The target is glycine transferase from Bacillota.

Target sequence: MKLGIMQPYFFPYIGYWQLMNAVDKYVIYDDVNFIKGGWINRNRILINGKSQYFNVPMNGASSFKLINEIQINNSEINITKNMKSIYMAYHKAPYFDKVYTLVDEIYKYKTKNLSLFLINSIRHIAKYLGINTEIIISSMLSKNNELKGQDKVIDICKNLKATDYYNAIGGMELYSFDTFQKNGINLSFLKTNEIRYKQFNNEFVPNLSIIDVMMFNSKEEIKIMLNDYNIVNN

Starting minibinder sequence: MRTYTYEDVVDWLRDDGVPDSLQKNVDVFDAYARFLLRQVQDAAAESDDFDMRPFLDRLSDNAIYFFNAFEADR

This is the structural model for those sequences.
């Protein structure tokens, strides 16, 4: 059984979905501390040919709290502003109608909890992309929460009876192939290949939100992109 | 309000036993230390009784987040 673990991200880039699609089970790490200025509560979309931040409106975010303890401010005013931003950015995109409908459905889920909002968005987008991976919520999982780093990842793998753990390539400096092997787990890293497609008439802006990818590519094209990576192992 | 420096974070990283692969990659080590410093400075502004080292100990599980986020920003 292949396992991946990642914090919940807001409309994450293609590499997040590649990792999810590559495994049998995917653990959403909702019970670790919130990080300011990352990808949990924001991402980038294309506005006037340039990358711009697009945010989940927050209500008192703090890095002293777990991600699942953070409150968001999805008032009707804030949802309307975000939906208008997507409309103004993408209304001329080839797949706008389908993707705008999807985003509207995501925002219909009313919650004040950041983790619940993000998990719901991830489930909707995974379904749109045809990803059938089982999503597991870390806070509902039996594990040793006094462990940290790779020891906690290994504990989760053991509790779920994983034989293979997949991580994004950026984590190679964190984990020992030998330590995982000694614990009966094959460690692999996923490296996203350079992915290019036609946006509007602008010079291509890479590594934007999955929203951008879905706006400009068919589901069939994205299925190919979901497999456009290399595996690095020992 | 106590002011924390880059050197304070680097000292913690070295005391906490960072992996050899991270220590050898000077650019990635520097980026991670600056990321941690930002988190420390934001947290210090939130709390009167802030202590950096226990805070960073709790953030150790978020190293996976930084490295994945760093990759997404490439």
């Amino acid at each position: 059984m292949k396992l991946g673990i990642m914090q919940p991200y807001f409309f994450p880039y293609i590499g997040y979905w590649q990792l999810m699609n590559a495994v049998d089970k995917y653990v959403i790490y909702d019970d670790v501390n919130f990080i300011k200025g990352g990808w949990i509560n924001r991402n980038r979309i294309l506005i006037n040919g340039k990358s711009q931040y697009f945010n989940v409106p927050m209500n008192g975010a703090s890095s002293f709290k777990l991600i699942n303890e953070i409150q968001i401010n999805n008032s009707e005013i804030n949802i309307t502003k975000n939906m208008k931003s997507i409309y103004m950015a993408y209304h001329k995109a080839p797949y706008f109608d389908k993707v705008y409908t999807l985003v509207d459905e995501i925002y219909k889920y009313k919650t004040k909890n950041l983790s619940l909002f993000l998990i719901n968005s991830i489930r909707h987008i995974a379904k749109y992309l045809g990803i059938n991976t089982e999503i597991i919520i870390s806070s509902m999982l039996s594990k040793n929460n006094e462990l940290k780093g790779q020891d906690k990842v290994i504990d989760i793998c053991k509790n779920l009876k994983a034989t293979d753990y997949y991580n994004a390539i950026g984590g190679m400096e964190l984990y020992s192939f030998d330590t995982f092997q000694k614990n009966g787990i094959n460690l692999s890293f996923l490296k996203t290949n350079e992915i290019r497609y036609k946006q509007f008439n602008n010079e291509f802006v890479p590594n934007l939100s999955i929203i951008d990818v879905m706006m400009f590519n068919s589901k069939e094209e994205i299925k190919i992109m979901l497999n456009d990576y290399n595996i690095v192992n020992n | 309000m106590r002011t924390y420096t880059y050197e304070d974070v680097v000292d913690w990283l070295r005391d906490d036993g960072v992996p050899d692969s991270l220590q050898k990659n000077v650019d990635v080590f520097d980026a991670y230390a600056r990321f941690l410093l930002r988190q420390v400075q934001d947290a210090a502004a939130e709390s009167d009784d802030f202590d950096m080292r226990p805070f960073l100990d709790r953030l150790s599980d978020n190293a996976i987040y930084f490295f994945n986020a760093f990759e997404a920003d490439r």

All structures and outcomes here are computed predictions, and none has been tested by experiment.

What does A63L/R74E do to the starting binder?

Result: The variant is predicted to be damaging. In the starting design, binder Ala63 rests against target Leu174, and the backbone of binder Arg74 hydrogen-bonds to target Asn207. The variant cannot be placed reliably on the target, so its contacts offer no explanation. The starting design remains the parent sequence, the best so far and the base for further edits.

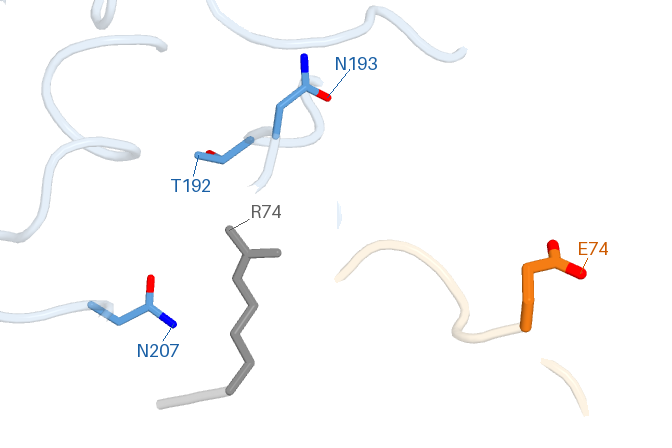
R74E overlaid on the parent's pose near target Thr192, Asn193 and Asn207, with the old side chain gray, the new one orange and target residues blue. In every panel, a dashed line is a polar contact in that particular model; the description keeps to bonds found in a majority of the models.

How does Y65L/N68A, in binder helix 4, fare?

Result: It is predicted to be advantageous and becomes the parent sequence. Binder Tyr65 lies among target Gln7, Tyr9, Ile35, Gly38 and Ile40, whereas Leu65 meets target Ile5, Met6 and Tyr29. Binder Ala68 trades the asparagine's contact with target Met6 for a backbone hydrogen bond to target Gly170. The smaller side chains may together let the helix settle differently.

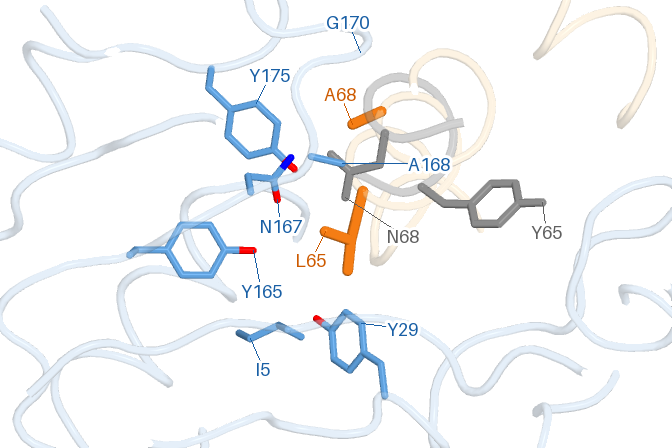
Y65L/N68A near target Ile5, Tyr29 and Gly170, with the old binder overlaid on the new pose.

What follows from N62A/F66A/E71A?

Result: This variant is predicted to be strongly advantageous, and all three edits enter the parent sequence. Binder Ala62 loses the asparagine's hydrogen bond to target Asn33, but reaches target Ile35 and bonds through its backbone to target Gln7. Binder Phe66 occupies the patch that Tyr65 once held, while Ala66 touches only target Ile35. Binder Ala71 keeps just a faint contact with target Gly170. Less bulk may allow a closer fit, though no single edit can take the credit.

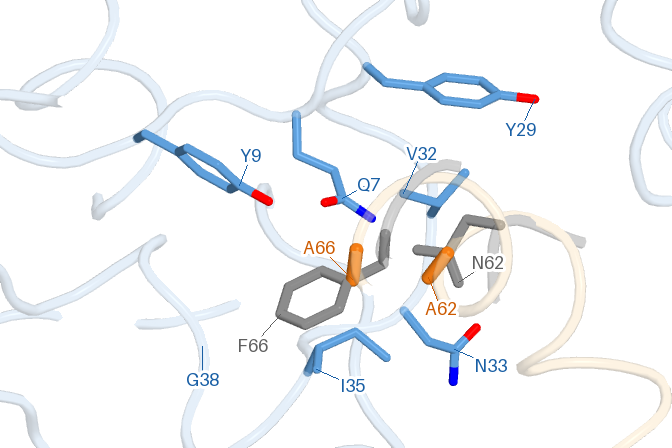
N62A/F66A beside target Gln7, Tyr9, Val32, Asn33 and Ile35.

What is the effect of D16Q/Y32W/F50M?

Result: The combination is predicted to be damaging and is dropped. Binder Gln16 loses the aspartate's salt bridge to target Lys148, while binder Trp32 and Met50 retain their target partners, Leu174 and Phe64. Nearby contacts with target Glu173 and Tyr175 also disappear, so the cost may extend beyond the salt bridge.

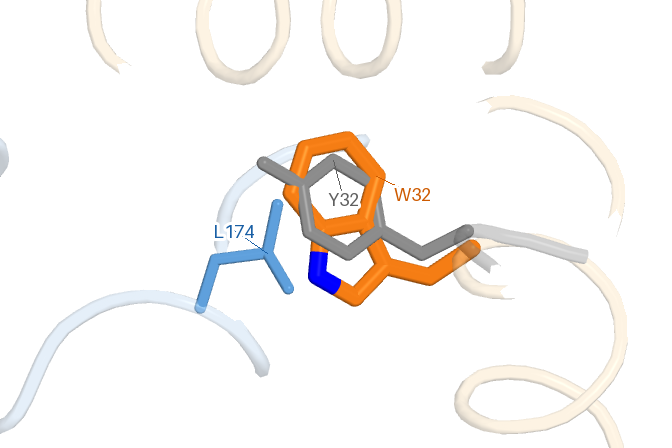
Y32W next to target Leu174.

How does the binder respond to V28L/F67L?

Result: These edits are predicted to be strongly damaging, and the parent sequence stands. Binder Leu28 still meets target Glu173, but binder Leu67 only grazes target Leu174, which the phenylalanine lies against. Binder Tyr32 also loses that leucine, suggesting that its hydrophobic cover matters.

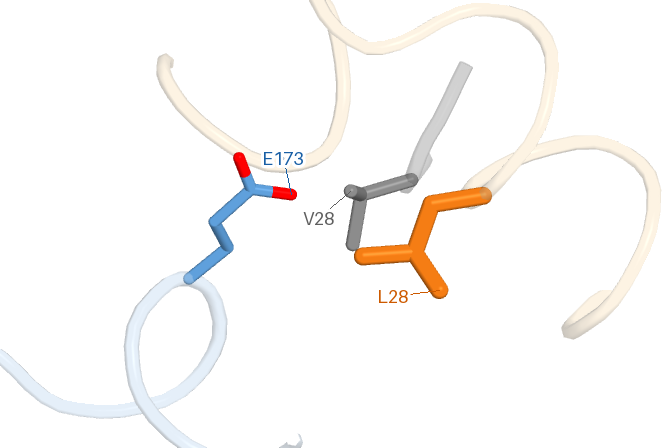
V28L next to target Glu173.

What happens with V28K/F55V?

Result: This pair is also predicted to be strongly damaging and is set aside. Binder Lys28 gains a salt bridge to target Glu173 and a hydrogen bond to the backbone of target Gly170. Binder Val55, however, loses the phenylalanine's contacts with target Ser63 and Phe64. The new polar bonds may fail to repay the lost aromatic packing, or the lysine may itself fit poorly.

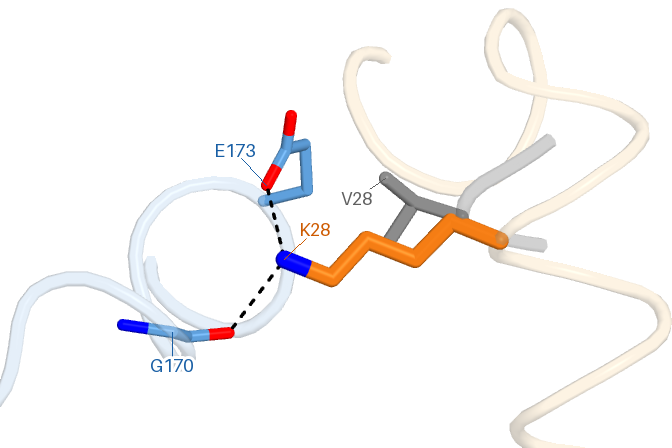
V28K with target Gly170 and Glu173.

What does V28L/L59I bring?

Result: It is predicted to be damaging, so neither edit is kept. Binder Leu28 stays on target Glu173, and binder Ile59 keeps target Ile35 while adding Asn33. Elsewhere, binder Asp16 loses its salt bridge and binder Leu22 its backbone bond to target Glu173. The setback is smaller than with V28L/F67L, which suggests that F67L contributes to that larger loss.

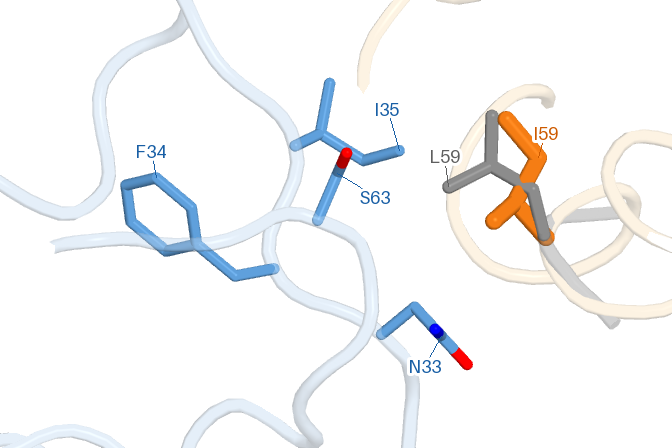
L59I among target Asn33, Phe34, Ile35 and Ser63.

How do the loop edits P19T/R74V turn out?

Result: They are predicted to be tolerated, with essentially no change, and the parent sequence is retained. Binder Thr19 gives up the proline's contact with target Leu174 but hydrogen-bonds to the backbone of target Glu173, as binder Ser21 and Leu22 lose their bonds there. Binder Val74 drops the link to target Asn207. Gains and losses may roughly cancel.

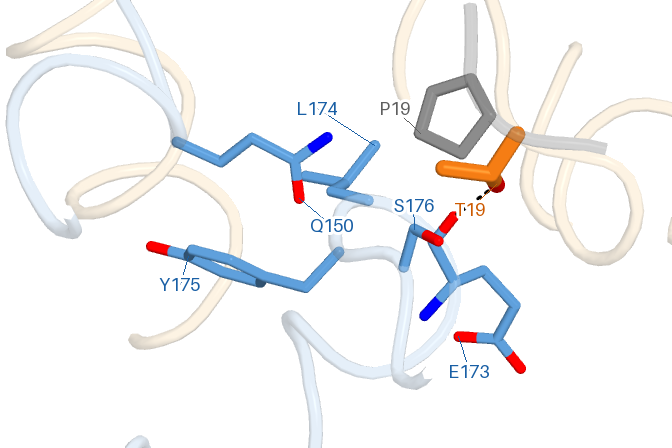
P19T beside target Glu173, Leu174, Tyr175 and Ser176.

What comes of Y32A/F55D/A72S?

Result: The variant is predicted to be strongly damaging and is discarded. In the parent sequence, binder Tyr32 covers target Leu174, binder Phe55 meets target Ser63 and Phe64, and binder Ala72 brushes target Tyr13 and Gly170. No dependable complex emerges for the variant, so the loss of aromatic packing is only a plausible cause.

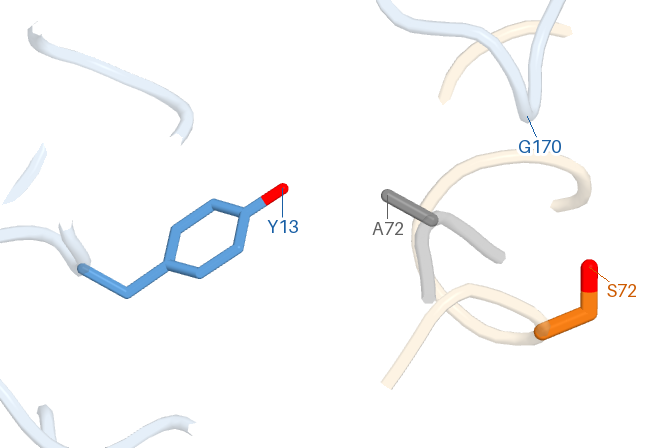
A72S overlaid on the parent's pose near target Tyr13 and Gly170.

How does V28E/E46M compare with the parent sequence?

Result: It is predicted to be damaging and goes no further. Binder Glu28 puts a negative charge close to target Glu173. Binder Met46 gives up the glutamate's salt bridge to target Lys36 and hydrogen bond to target Ser62, leaving only glancing contacts. Both edits appear to worsen the charge match.

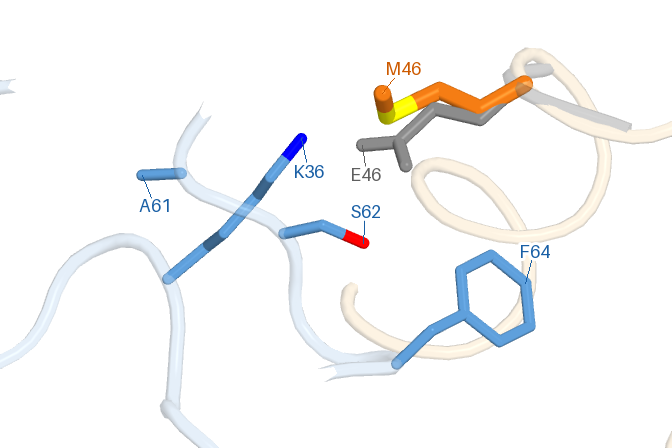
E46M with target Lys36, Ala61, Ser62 and Phe64.

What does A62L/F67I/A71I do?

Result: The set is predicted to be strongly damaging, leaving the parent sequence in place. Binder Ala62 sits against target Val32, Asn33 and Ile35, binder Phe67 against target Leu174, and binder Ala71 at the edge of target Gly170. Crowding at position 62 or loss of the ring could be responsible, but the variant's placement is too uncertain to tell.

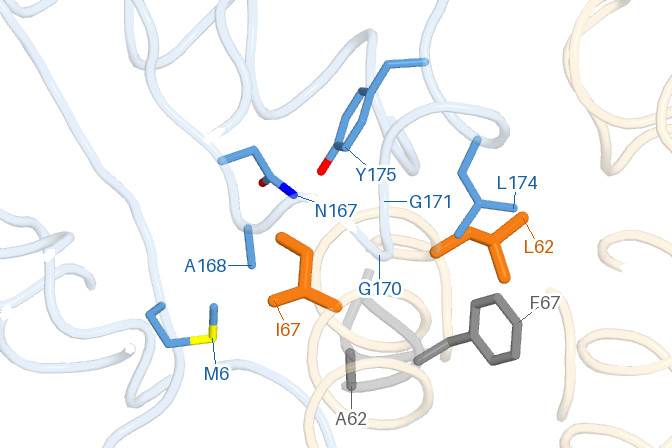
A62L/F67I overlaid on the parent's pose, with target Met6, Asn167, Gly171, Leu174 and Tyr175.

Where does A69N/A72E lead?

Result: This pair is predicted to be advantageous and joins the parent sequence. Binder Ala69 touches only target Tyr9. Asn69 keeps that contact, hydrogen-bonds to target Tyr13, and meets target Trp39 through both packing and a backbone hydrogen bond. Binder Glu72, like the alanine before it, only skims target Gly170. An amide suits the polar groups of these aromatic residues, making A69N the likelier contributor, although it is not tested alone.

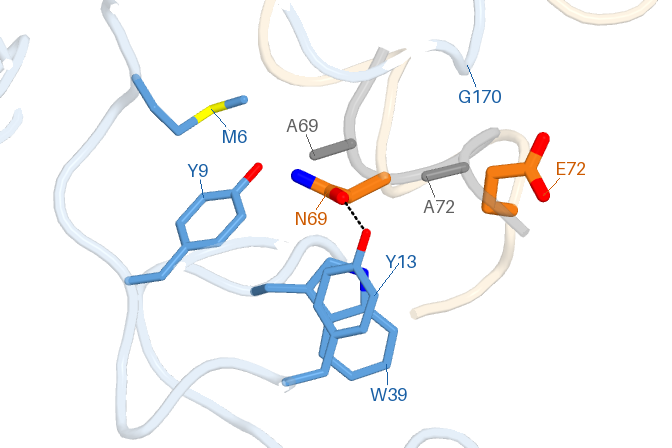
A69N/A72E with target Tyr9, Tyr13, Trp39 and Gly170.

What is the outcome of R14N/V28I?

Result: The edits are predicted to be damaging and are left behind. Binder position 14 has no lasting target contact with either side chain, and binder Ile28 meets target Glu173 as valine does. Binder Asp61 loses target Tyr29 and Val32, but contacts at the edited positions do not explain the result.

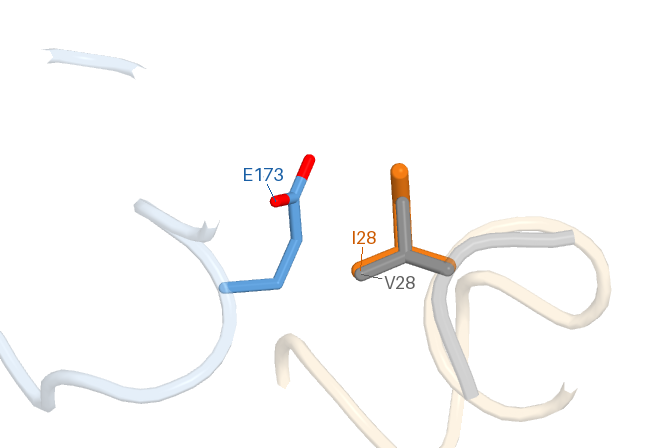
V28I next to target Glu173.

How does the design take D16T/R58E?

Result: The variant is predicted to be tolerated, about level with the parent sequence, which it does not replace. Binder Thr16 loses the salt bridge to target Lys148. Binder Glu58 forms one with that same lysine, where the arginine only brushes target Asn33 and Phe64. One acidic partner seems able to stand in for another.

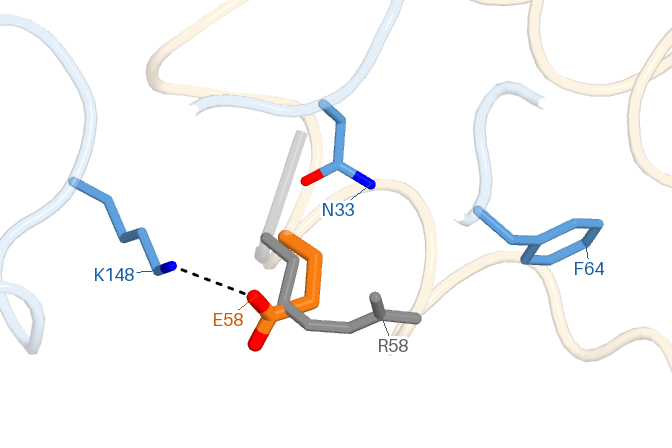
R58E with target Asn33, Phe64 and Lys148.

And what about R58E/L65N?

Result: This pairing is predicted to be damaging and is not adopted. Binder Glu58 again pairs with target Lys148. Binder Asn65 replaces the leucine's packing against target Ile5 and Tyr29 with hydrogen bonds to target Asn167 and the Ile5 backbone. Since R58E is tolerated alongside D16T, the likelier cost is a polar amide in a site that favors a hydrophobic side chain.

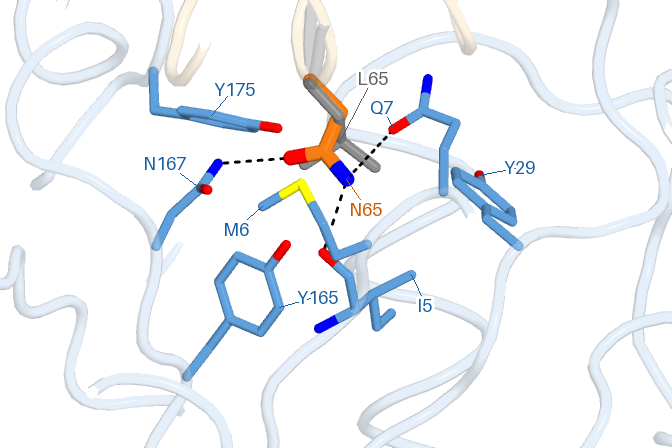
L65N among target Ile5, Tyr29 and Asn167.

What results from N25H/V28I/F50L?

Result: Together they are predicted to be strongly damaging, and the parent sequence holds. There, binder Asn25 hydrogen-bonds to target Glu173, binder Val28 leans on the same glutamate, and binder Phe50 meets target Phe64. The variant has no trustworthy modelled position, so the cause remains unresolved.

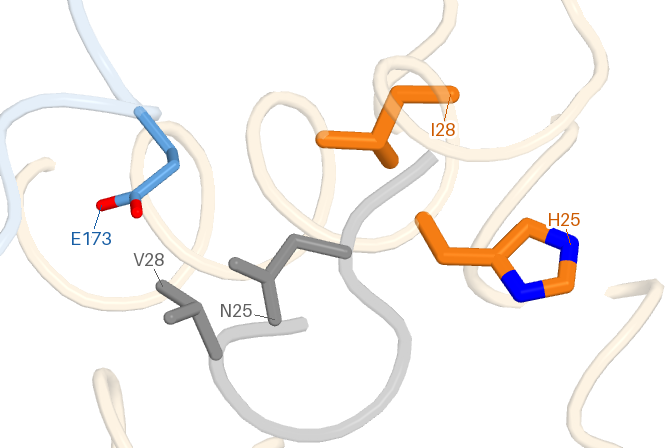
N25H/V28I overlaid on the parent's pose beside target Glu173.

How does P19A/L65P perform?

Result: It is predicted to be strongly damaging and is not carried forward. Binder Ala19 loses the proline's contact with target Leu174. Binder Pro65 touches target Met6 and Gln7 instead of Ile5 and Tyr29, and binder Ile64 loses its backbone bond to target Tyr175. Proline lacks the backbone NH needed for helical hydrogen bonding and may distort helix 4.

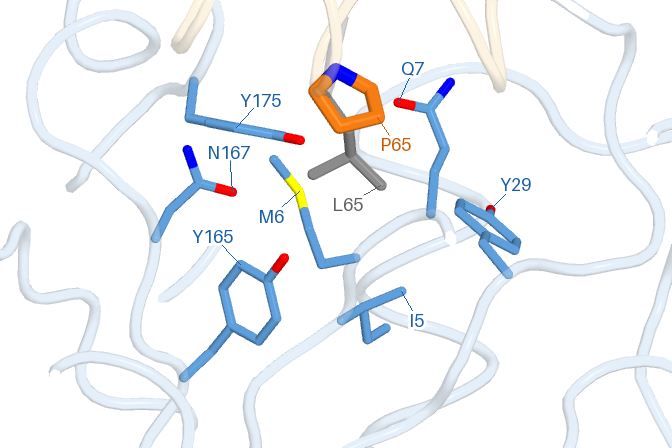
L65P among target Ile5, Met6, Gln7 and Tyr29.

The best design overall carries N62A/Y65L/F66A/N68A/A69N/E71A/A72E. Relative to the start, these edits are predicted to be strongly advantageous, and the interface is modelled with confidence.

Final sequence: MRTYTYEDVVDWLRDDGVPDSLQKNVDVFDAYARFLLRQVQDAAAESDDFDMRPFLDRLSDAAILAFANFAEDR

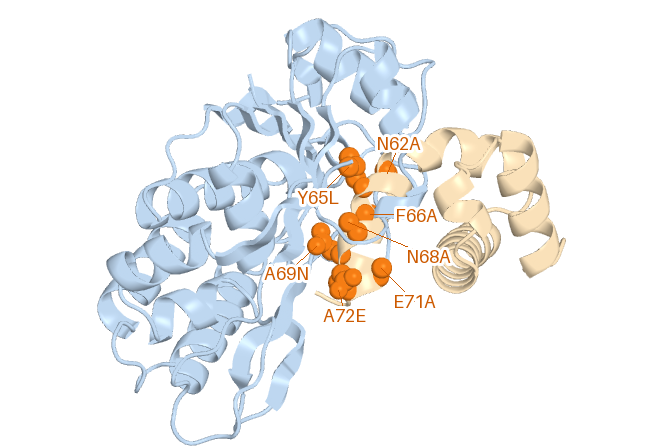
The final complex, with the target pale blue, the binder pale orange and side chains that differ from the start as orange spheres.

The predictions favor a binder whose helix 4 presents compact side chains at the center of the interface. Binder Leu65 supplies hydrophobic contact with target Ile5 and Tyr29, flanked by alanines at positions 62, 66 and 68. Binder Asn69 offers a small polar group to target Tyr13 and lies against target Tyr9 and Trp39.

Around this center, they favor aromatic packing and matched charges. Binder Phe50 and Phe55 meet target Phe64, while binder Tyr32 and Phe67 cover target Leu174. Binder Asn25 and Val28 sit against target Glu173. Acidic binder residues face the target's basic ones: Glu46 with Lys36, Asp16 and Asp57 with Lys148, Asp61 with Lys152, and Asp73 with Arg44.

The predictions disfavor variants that replace those aromatic residues, exchange binder Val28 for something larger or charged, remove the acid at position 46, enlarge position 62, or put asparagine or proline at position 65. Every variant combines edits, so these preferences are inferences. Across them, an added hydrogen bond or salt bridge is no assurance of better predicted binding when hydrophobic packing is lost in the same step.